The target was intestinal fatty acid-binding protein from Xenopus: MAFDGTWKVDRSENYEKFMEVMGVNIVKRKLGAHDNLKVIIQQDGNNFTVKESSTFRNIEIKFTLAQPFEYSLADGTELNGAWFLQDNQLLGTFTRKDNGKVLQTTRQIIGDELVQTYEYEGTESKRIFKRG

The starting binder was a nanobody: QVQLQESGGGLVQAGGSLRLSCAGSGRTSRIYAMAWFRQAPGKEREFVSSILLAYGKTVYRDSVKGRFTIARDNAANAVYLQMNSLKPEDTAVYYCAADYDVNDDAYWGQGTQVTVSS

Backbone model:
């Protein structure tokens, strides 16, 4: 499956500002800006297993396309939402439990890179991963 | 609640060394990360160094890499910043900050003055 494999963050765009708008405190933002995030994705039909390995934590996330699930960000922000697959993109829409605001995110393979985008309250960010 | 108190500031000649300490009191078991920031007169507060307490991962501002070392004191509820090869541009008020877990603003100390004379 196109998303399957081990992905290591290579570079980011506007990520520290995105974390600031998300309410991440400055200590966590400085740590997060230098984090070497690794993501392992396995897809079996509509079912995804995503393993995240970072400075902050190691977690495994399982979700089914179009089915809501709960997810906590590394800073403790709790989300409820779902992933959808459309035009070879993963589209994620998540609502923050603490304020009801919406985080939009996408994952797409462009060339040999996994490009993840984030949009929150008018602020956009990218994290770009290479196969490792 | 957490209260942070810096100490160890002072006047030092260029090329010298100082060790800053940040002691936490209150409910410190929830502190996830600690950091040092500094503010020179007429400038904005800038990041110096941070440490993730559980794993010991450290981050440094480029201009202090190799000269400053942040570390946790294993026996105390404290973090220190060892500052070597000090330069006049390191002159600032140094602030300790703590990430007190969950969705909070950082907690800040009162600051300690470091002055490096040429």
């Amino acid at each position: 499956m196109a998303f399957d494999g081990t992905w290591k963050v290579d570079r980011s765009e506007n990520y520290e500002k995105f974390m600031e708008v998300m309410g991440v405190n400055i200590v966590k933002r400085k740590l997060g800006a230098h984090d070497n995030l690794k993501v392992i994705i396995q897809q079996d039909g509509n079912n995804f297993t995503v393993k995240e390995s970072s400075t902050f934590r190691n977690i495994e996330i399982k979700f089914t396309l179009a089915q809501p699930f709960e997810y906590s960000l590394a800073d403790g922000t709790e989300l409820n939402g779902a992933w959808f697959l459309q035009d070879n993109q993963l589209l994620g829409t998540f609502t923050r439990k603490d304020n009801g605001k919406v985080l939009q995110t996408t994952r797409q393979i462009i060339g040999d890179e996994l490009v993840q985008t984030y949009e929150y309250e008018g602020t956009e960010s990218k994290r770009i991963f290479k196969r490792g | 609640q957490v209260q942070l108190q810096e100490s160890g500031g002072g006047l030092v000649q260029a090329g010298g060394s100082l060790r800053l300490s940040c002691a936490g009191s209150g409910r410190t078991s929830r502190i996830y990360a600690m950091a040092w920031f500094r503010q020179a007169p007429g400038k904005e507060r800038e990041f110096v160094s941070s440490i993730l307490l559980a794993y010991g991962k450290t981050v440094y501002r480029d201009s202090v890499k190799g000269r400053f070392t942040i570390a946790r004191d294993n026996a105390a509820n404290a973090v220190y910043l060892q500052m070597n090869s000090l330069k006049p541009e390191d002159t600032a008020v140094y602030y300790c900050a703590a990430d007190y877990d969950v969705n909070d603003d950082a907690y800040w100390g009162q600051g300690t003055q470091v002055t490096v004379s040429s």

The site centred on the target's helical residues I26, V27, K28, K30 and L31, flanked by loop residues N25, H34 and T55. The binder's framework and CDR2 covered much of the nonpolar surface, while its CDR3 met target N25 and K28. Residues are numbered sequentially along each chain, without antibody numbering.

All structures and binding outcomes here were computed, and none was measured. Each step made replacements in the template, the best binder up to that point.

## Step 1: A35Y/Y55W/V102E

The A35Y/Y55W/V102E variant was predicted to bind less strongly than the template. Binder A35 had rested against target V27, Y55 had lacked a steady partner, and V102 had grazed target K28 and D75. The variant could not be placed reliably. Tyrosine may have crowded V27, or glutamate repelled D75, but neither effect was isolated.

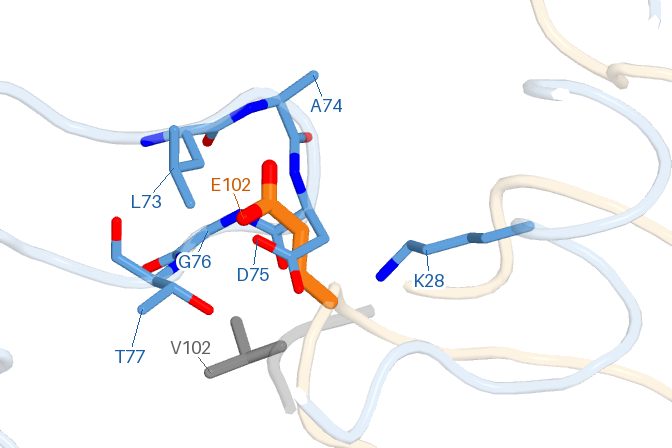
V102E, overlaid on the template's pose near target K28 and D75, with the old side chain gray, the new one orange and target residues blue. Throughout, dashed lines are the polar contacts of just the one model drawn; the text goes by what most predictions agree on, which may be fewer bonds.

## Step 2: A33P/D105S

With A33P/D105S, predicted binding went down. Binder A33 in CDR1 had only brushed target V27 and L31, and D105 in CDR3 had brushed target N25. No dependable pose emerged. Proline restricts the backbone and might have distorted CDR1, although these faint contacts did not explain the loss.

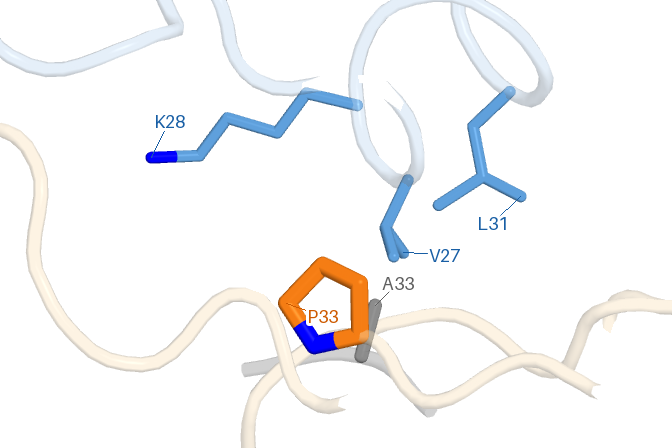
A33P, overlaid on the template's pose beside target V27, K28 and L31.

## Step 3: D105N

The modelled grip of the D105N variant neither tightened nor loosened. Binder position 105 lost its faint contact with target N25, while neighbouring D104 gained a salt bridge to target K28. The charge at 105 appeared dispensable, and the template was retained.

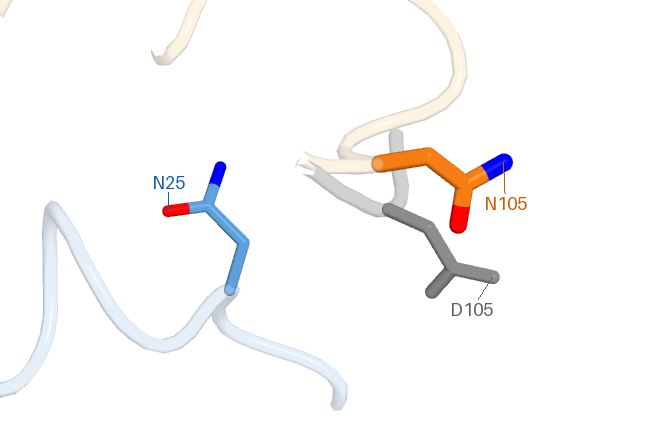
D105N beside target N25.

## Step 4: S50F/A97F

Following S50F/A97F, the binder was expected to bind more weakly. Its S50 had lain against target L31, and A97 had grazed target V27. Both partners were hydrophobic, yet the variant had no convincing pose, suggesting that at least one phenyl ring was too bulky.

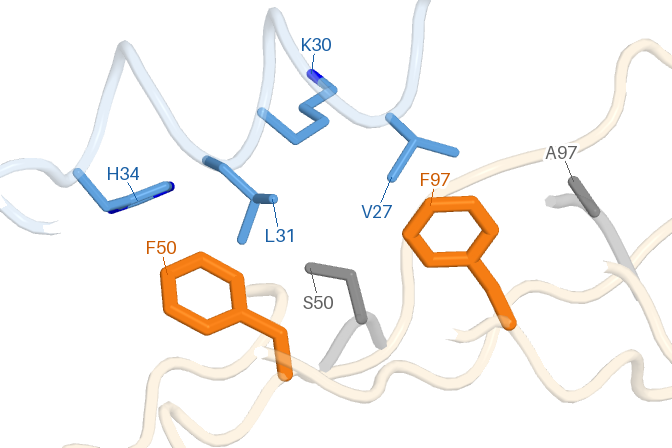
S50F/A97F with target V27, K30, L31 and H34.

## Step 5: N103D

The N103D variant seemed, in the model, to bind about as strongly as the template. Binder N103 in CDR3 had skimmed target K28, D75, T77 and D98; aspartate skimmed N25 and K28 instead. The added charge formed no salt bridge, and it was not kept.

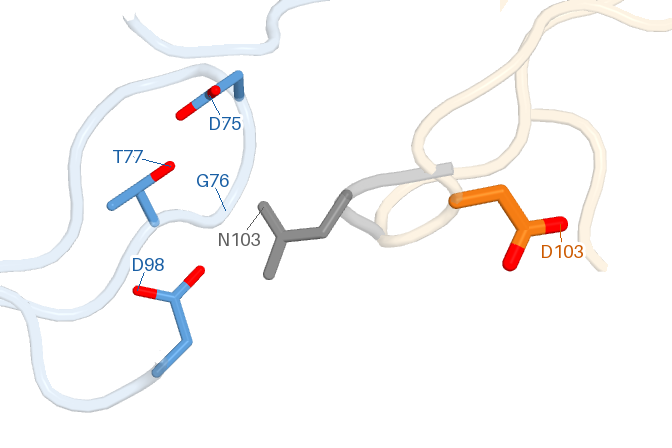
N103D near target D75, T77 and D98.

## Step 6: N103S

N103S left predicted binding level with the template. The shorter serine had no steady target partner, so the light contacts of binder N103 probably contributed little. The template stayed unchanged.

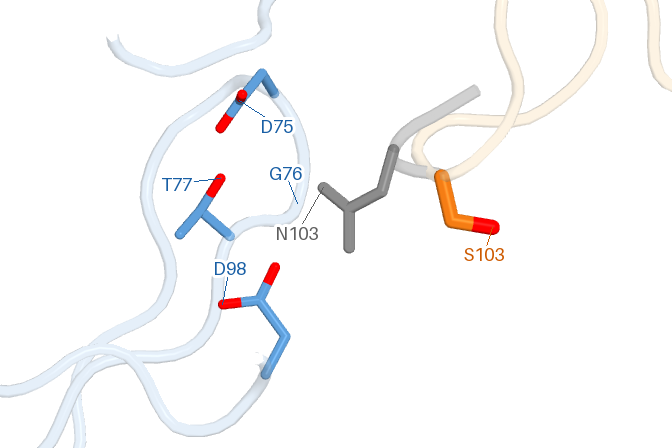
N103S near target D75, T77 and D98.

## Step 7: S50V

The computed grip of the S50V variant tightened. Binder position 50, in CDR2, met target L31 both before and after. Valine replaced a polar hydroxyl with a compact hydrocarbon surface, which probably suited leucine better without demanding the room of phenylalanine. This variant became the template.

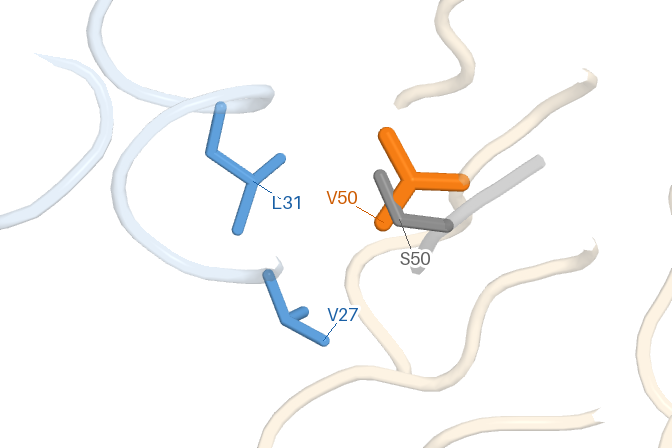
S50V beside target V27 and L31.

## Step 8: D99N

Following D99N, predicted binding was far weaker. Binder D99 in CDR3 had hydrogen-bonded to target N25, pressed against V27 and K28, and formed a salt bridge with K28. The variant had no reliable pose. Asparagine preserves size but changes both charge and hydrogen-bonding pattern, and this step could not separate those effects.

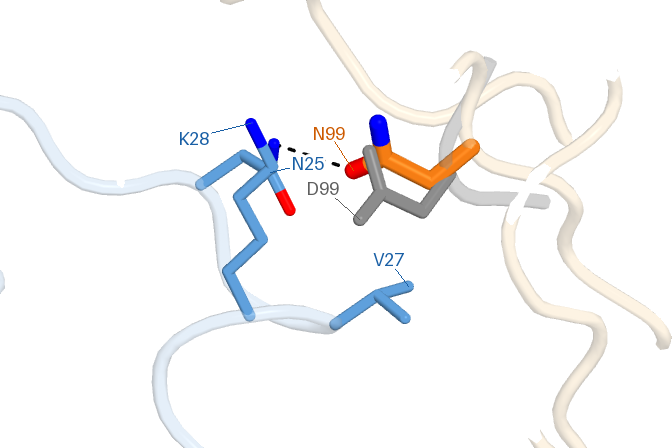
D99N with target N25, V27 and K28.

## Step 9: Y32D/K57N/D99R

The Y32D/K57N/D99R variant was modelled as binding far less strongly than the template. Binder Y32 had grazed target F56, K57 had hydrogen-bonded to target T55, and D99 had paired with target K28. The new arrangement remained uncertain. A long, positive arginine beside K28 was a plausible liability, though the other replacements could have contributed.

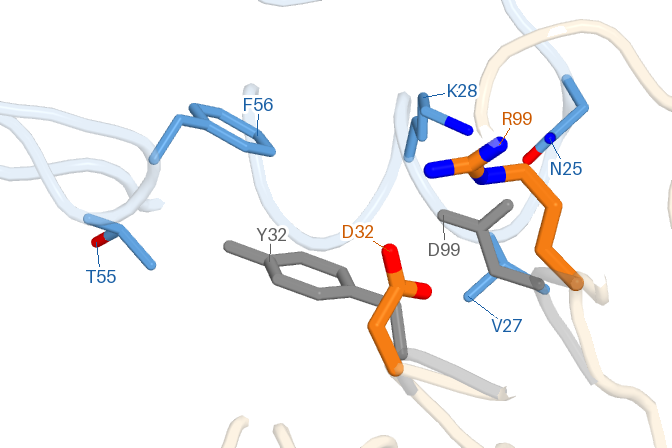
D99R and Y32D, overlaid on the template's pose with target N25, K28 and F56.

## Step 10: A33Y/K57Y/D104S

With A33Y/K57Y/D104S, predicted binding fell sharply. Binder A33 had sat close to target V27 and L31, K57 had bonded to target T55, and D104 had made a backbone hydrogen bond to target N25. No trustworthy pose resulted. Tyrosine may have overfilled position 33, but the loss could not be assigned to one replacement.

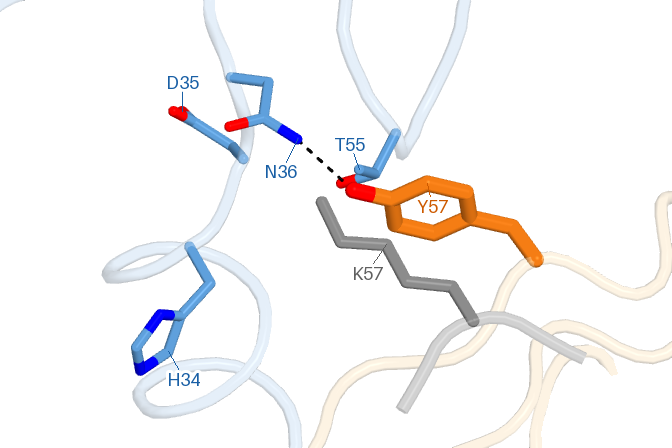
K57Y near target H34, N36 and T55.

## Step 11: K57R/D99E/D104R

The predicted grip of the K57R/D99E/D104R variant loosened. Binder E99 and R104 preserved their predecessors' contacts, and R57 kept target T55 while adding a hydrogen bond to the backbone of target H34. Binder V102 also gained a backbone hydrogen bond to target K28. The contacts therefore did not explain the decline.

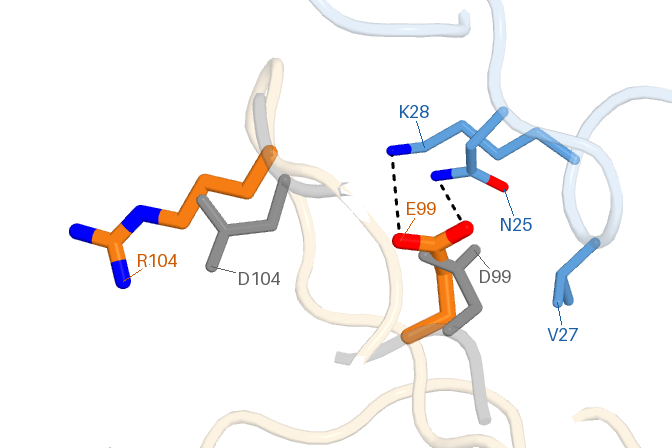
D99E and D104R with target N25, V27 and K28.

## Step 12: A54R/D99T/V102A

Following A54R/D99T/V102A, the binder was predicted to bind more strongly. Its T99 gave up the salt bridge but still hydrogen-bonded to target N25 and lay against V27 and K28. Binder A102 made a backbone hydrogen bond to K28, which valine had only brushed, while position 54 still lacked a steady partner. Binder Y32 and L52 gained packing against target K28 and F56, respectively.

Threonine's hydroxyl and methyl groups may have suited this mixed surface, and alanine may have let the loop settle closer. Neither was tested alone, but the salt bridge was evidently not essential. All three replacements entered the template.

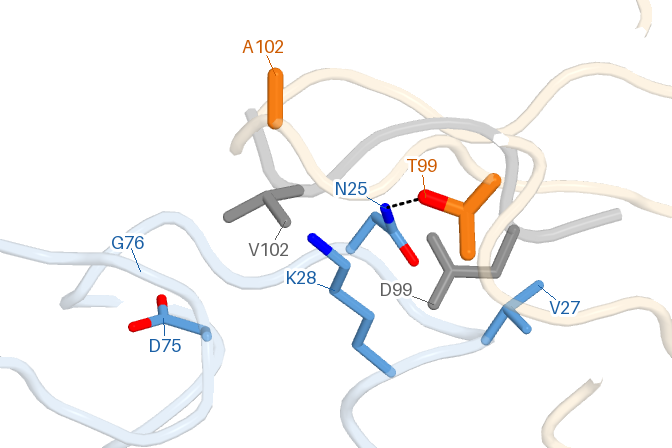
D99T and V102A with target N25, V27, K28 and D75.

## Step 13: T99D/Y100F/N103D

The T99D/Y100F/N103D variant appeared, by prediction, to bind less strongly than the template. Binder D99 restored the salt bridge to target K28, but positions 100 and 101 lost their backbone hydrogen bonds to it, and Y32 lost its packing there. Binder L52 shifted from target F56 to T55, while position 103 remained peripheral. The overall fit around K28 may have mattered more than the charge pair.

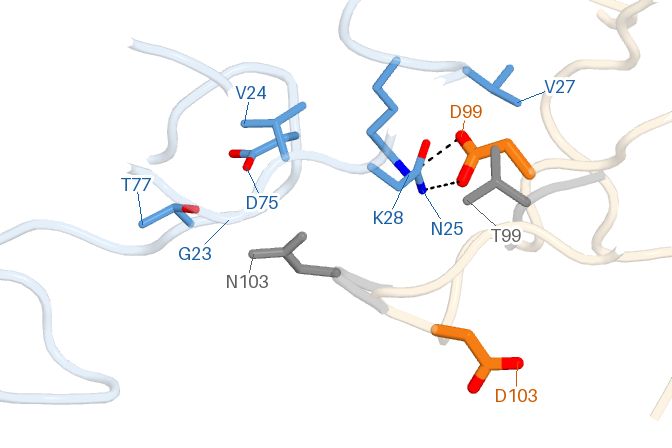
T99D and N103D with target N25, K28, D75 and T77.

## Step 14: V59G

V59G brought predicted binding down. Binder V59 in CDR2 had rested on target H34, whereas glycine made no steady contact. Framework residues F37 and F47 gained contacts with target K30 and H34, respectively, but apparently did not compensate. Removing the side chain may have left a gap or made the backbone too flexible.

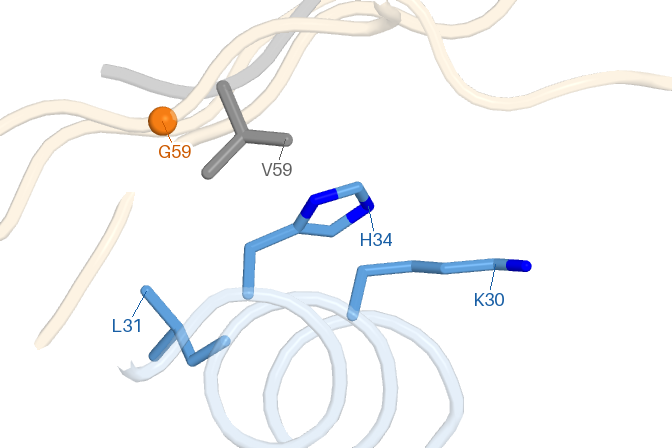
V59G with target K30, L31 and H34.

## Step 15: K57T/N103T/D105L

The modelled grip of the K57T/N103T/D105L variant was about the same as the template's. Binder T57 still touched target T55. The backbone hydrogen bond to target K28 passed from binder 102 to 103, and that to target N25 from 104 to 105. CDR3 seemed to have exchanged equivalent contacts, and the replacements were not kept.

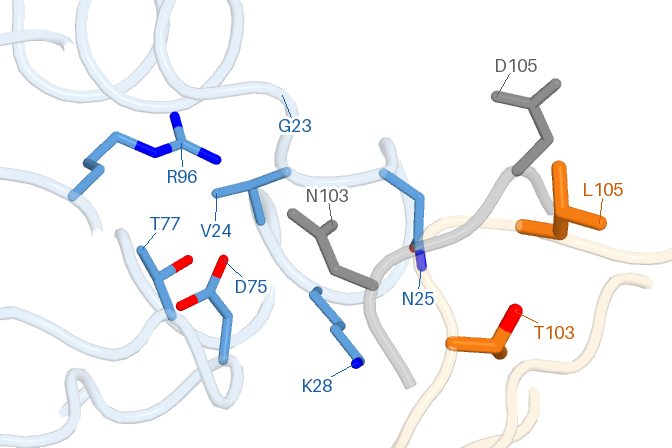
N103T and D105L with target N25, K28, D75 and T77.

## Step 16: N103D

Following N103D, the current template was expected to bind about as strongly as before. Binder D103, in place of a loosely engaged asparagine, took over the backbone hydrogen bond to target K28 from A102. As in step 5, the charge brought no apparent benefit, and asparagine stayed.

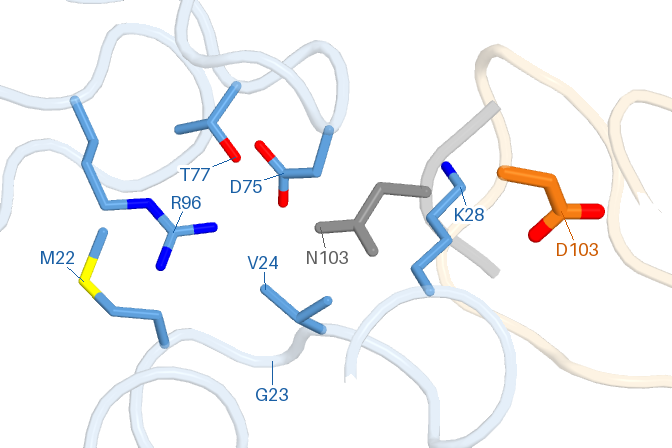
N103D near target K28, D75, T77 and R96.

## Step 17: Y32Q/V59A

The Y32Q/V59A variant was computed to bind about as strongly as the template. Binder Y32 had packed against target K28 and L31; glutamine only grazed K28 and F56, and binder D101 lost its backbone bond to K28. Binder A59 still reached target H34, suggesting that a methyl group could supply what glycine lacked. The template was retained.

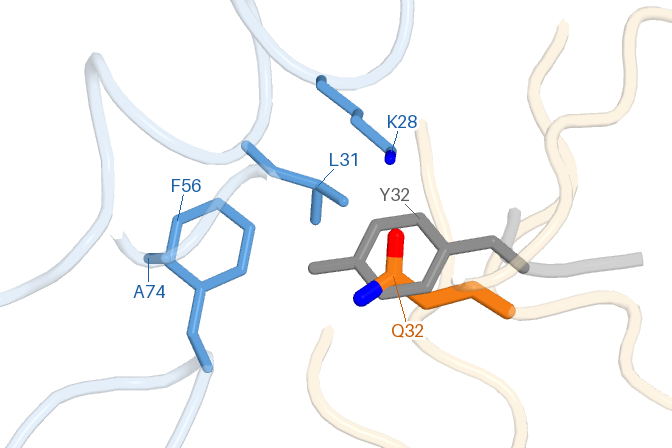
Y32Q with target K28, L31 and F56.

## Step 18: Y32M/K57F

With Y32M/K57F, predicted binding went up. Binder M32 lay against target K28 and F56 instead of K28 and L31. Binder F57 covered target L31, H34 and T55, where lysine had reached only T55. Flexible methionine and a broad phenyl ring probably improved nonpolar packing, although their contributions were not separated. Both were kept, despite the loss of binder L52's contact with F56 and D101's backbone bond to K28.

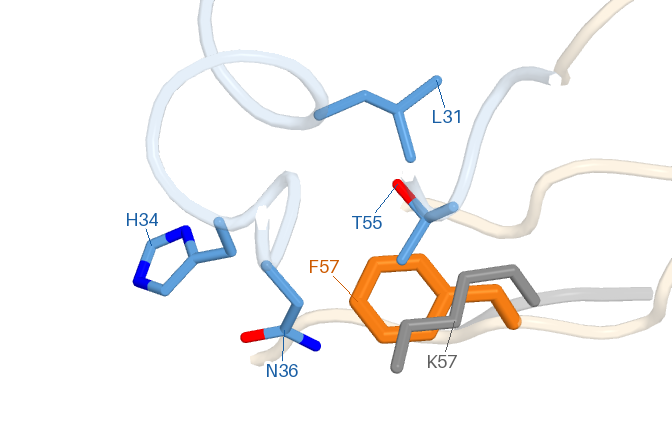
K57F with target L31, H34, N36 and T55.

## The resulting design

The best design carried Y32M/S50V/A54R/K57F/D99T/V102A: QVQLQESGGGLVQAGGSLRLSCAGSGRTSRIMAMAWFRQAPGKEREFVSVILLRYGFTVYRDSVKGRFTIARDNAANAVYLQMNSLKPEDTAVYYCAATYDANDDAYWGQGTQVTVSS

It was predicted to bind far more strongly than the starting nanobody, with moderate confidence in the modelled interface.

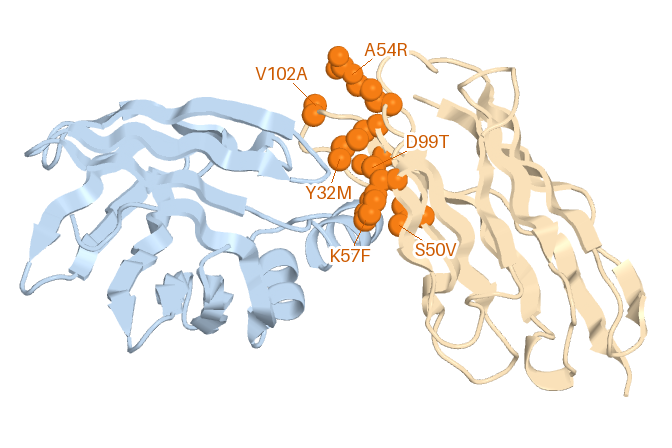
The final complex, with the target pale blue, the binder pale orange and the replaced side chains shown as orange spheres.

## What the target wanted

The predictions favoured nonpolar cover for the target's helical surface. Binder F37 and W108 met target I26, A35 met V27, and F47 met K30. Compact V50, the only gain traced to a single replacement, joined L52 against target L31. Binder F57 and M32, favoured as a pair, extended this cover to target H34, T55 and F56, while position 59 appeared to need at least a small side chain against H34.

At target N25 and K28, the predictions favoured a close-fitting CDR3, with small, polar T99 and backbone hydrogen bonds from binder 100, 102 and 104. Binder positions 103 and 105 tolerated several side chains. Asparagine at 99 and glycine at 59 were disfavoured individually. Proline at 33, arginine at 99 and aromatic rings at 33, 35, 50 or 97 were also suspect, although they were tried only in combinations. An added salt bridge was no guarantee of stronger predicted binding.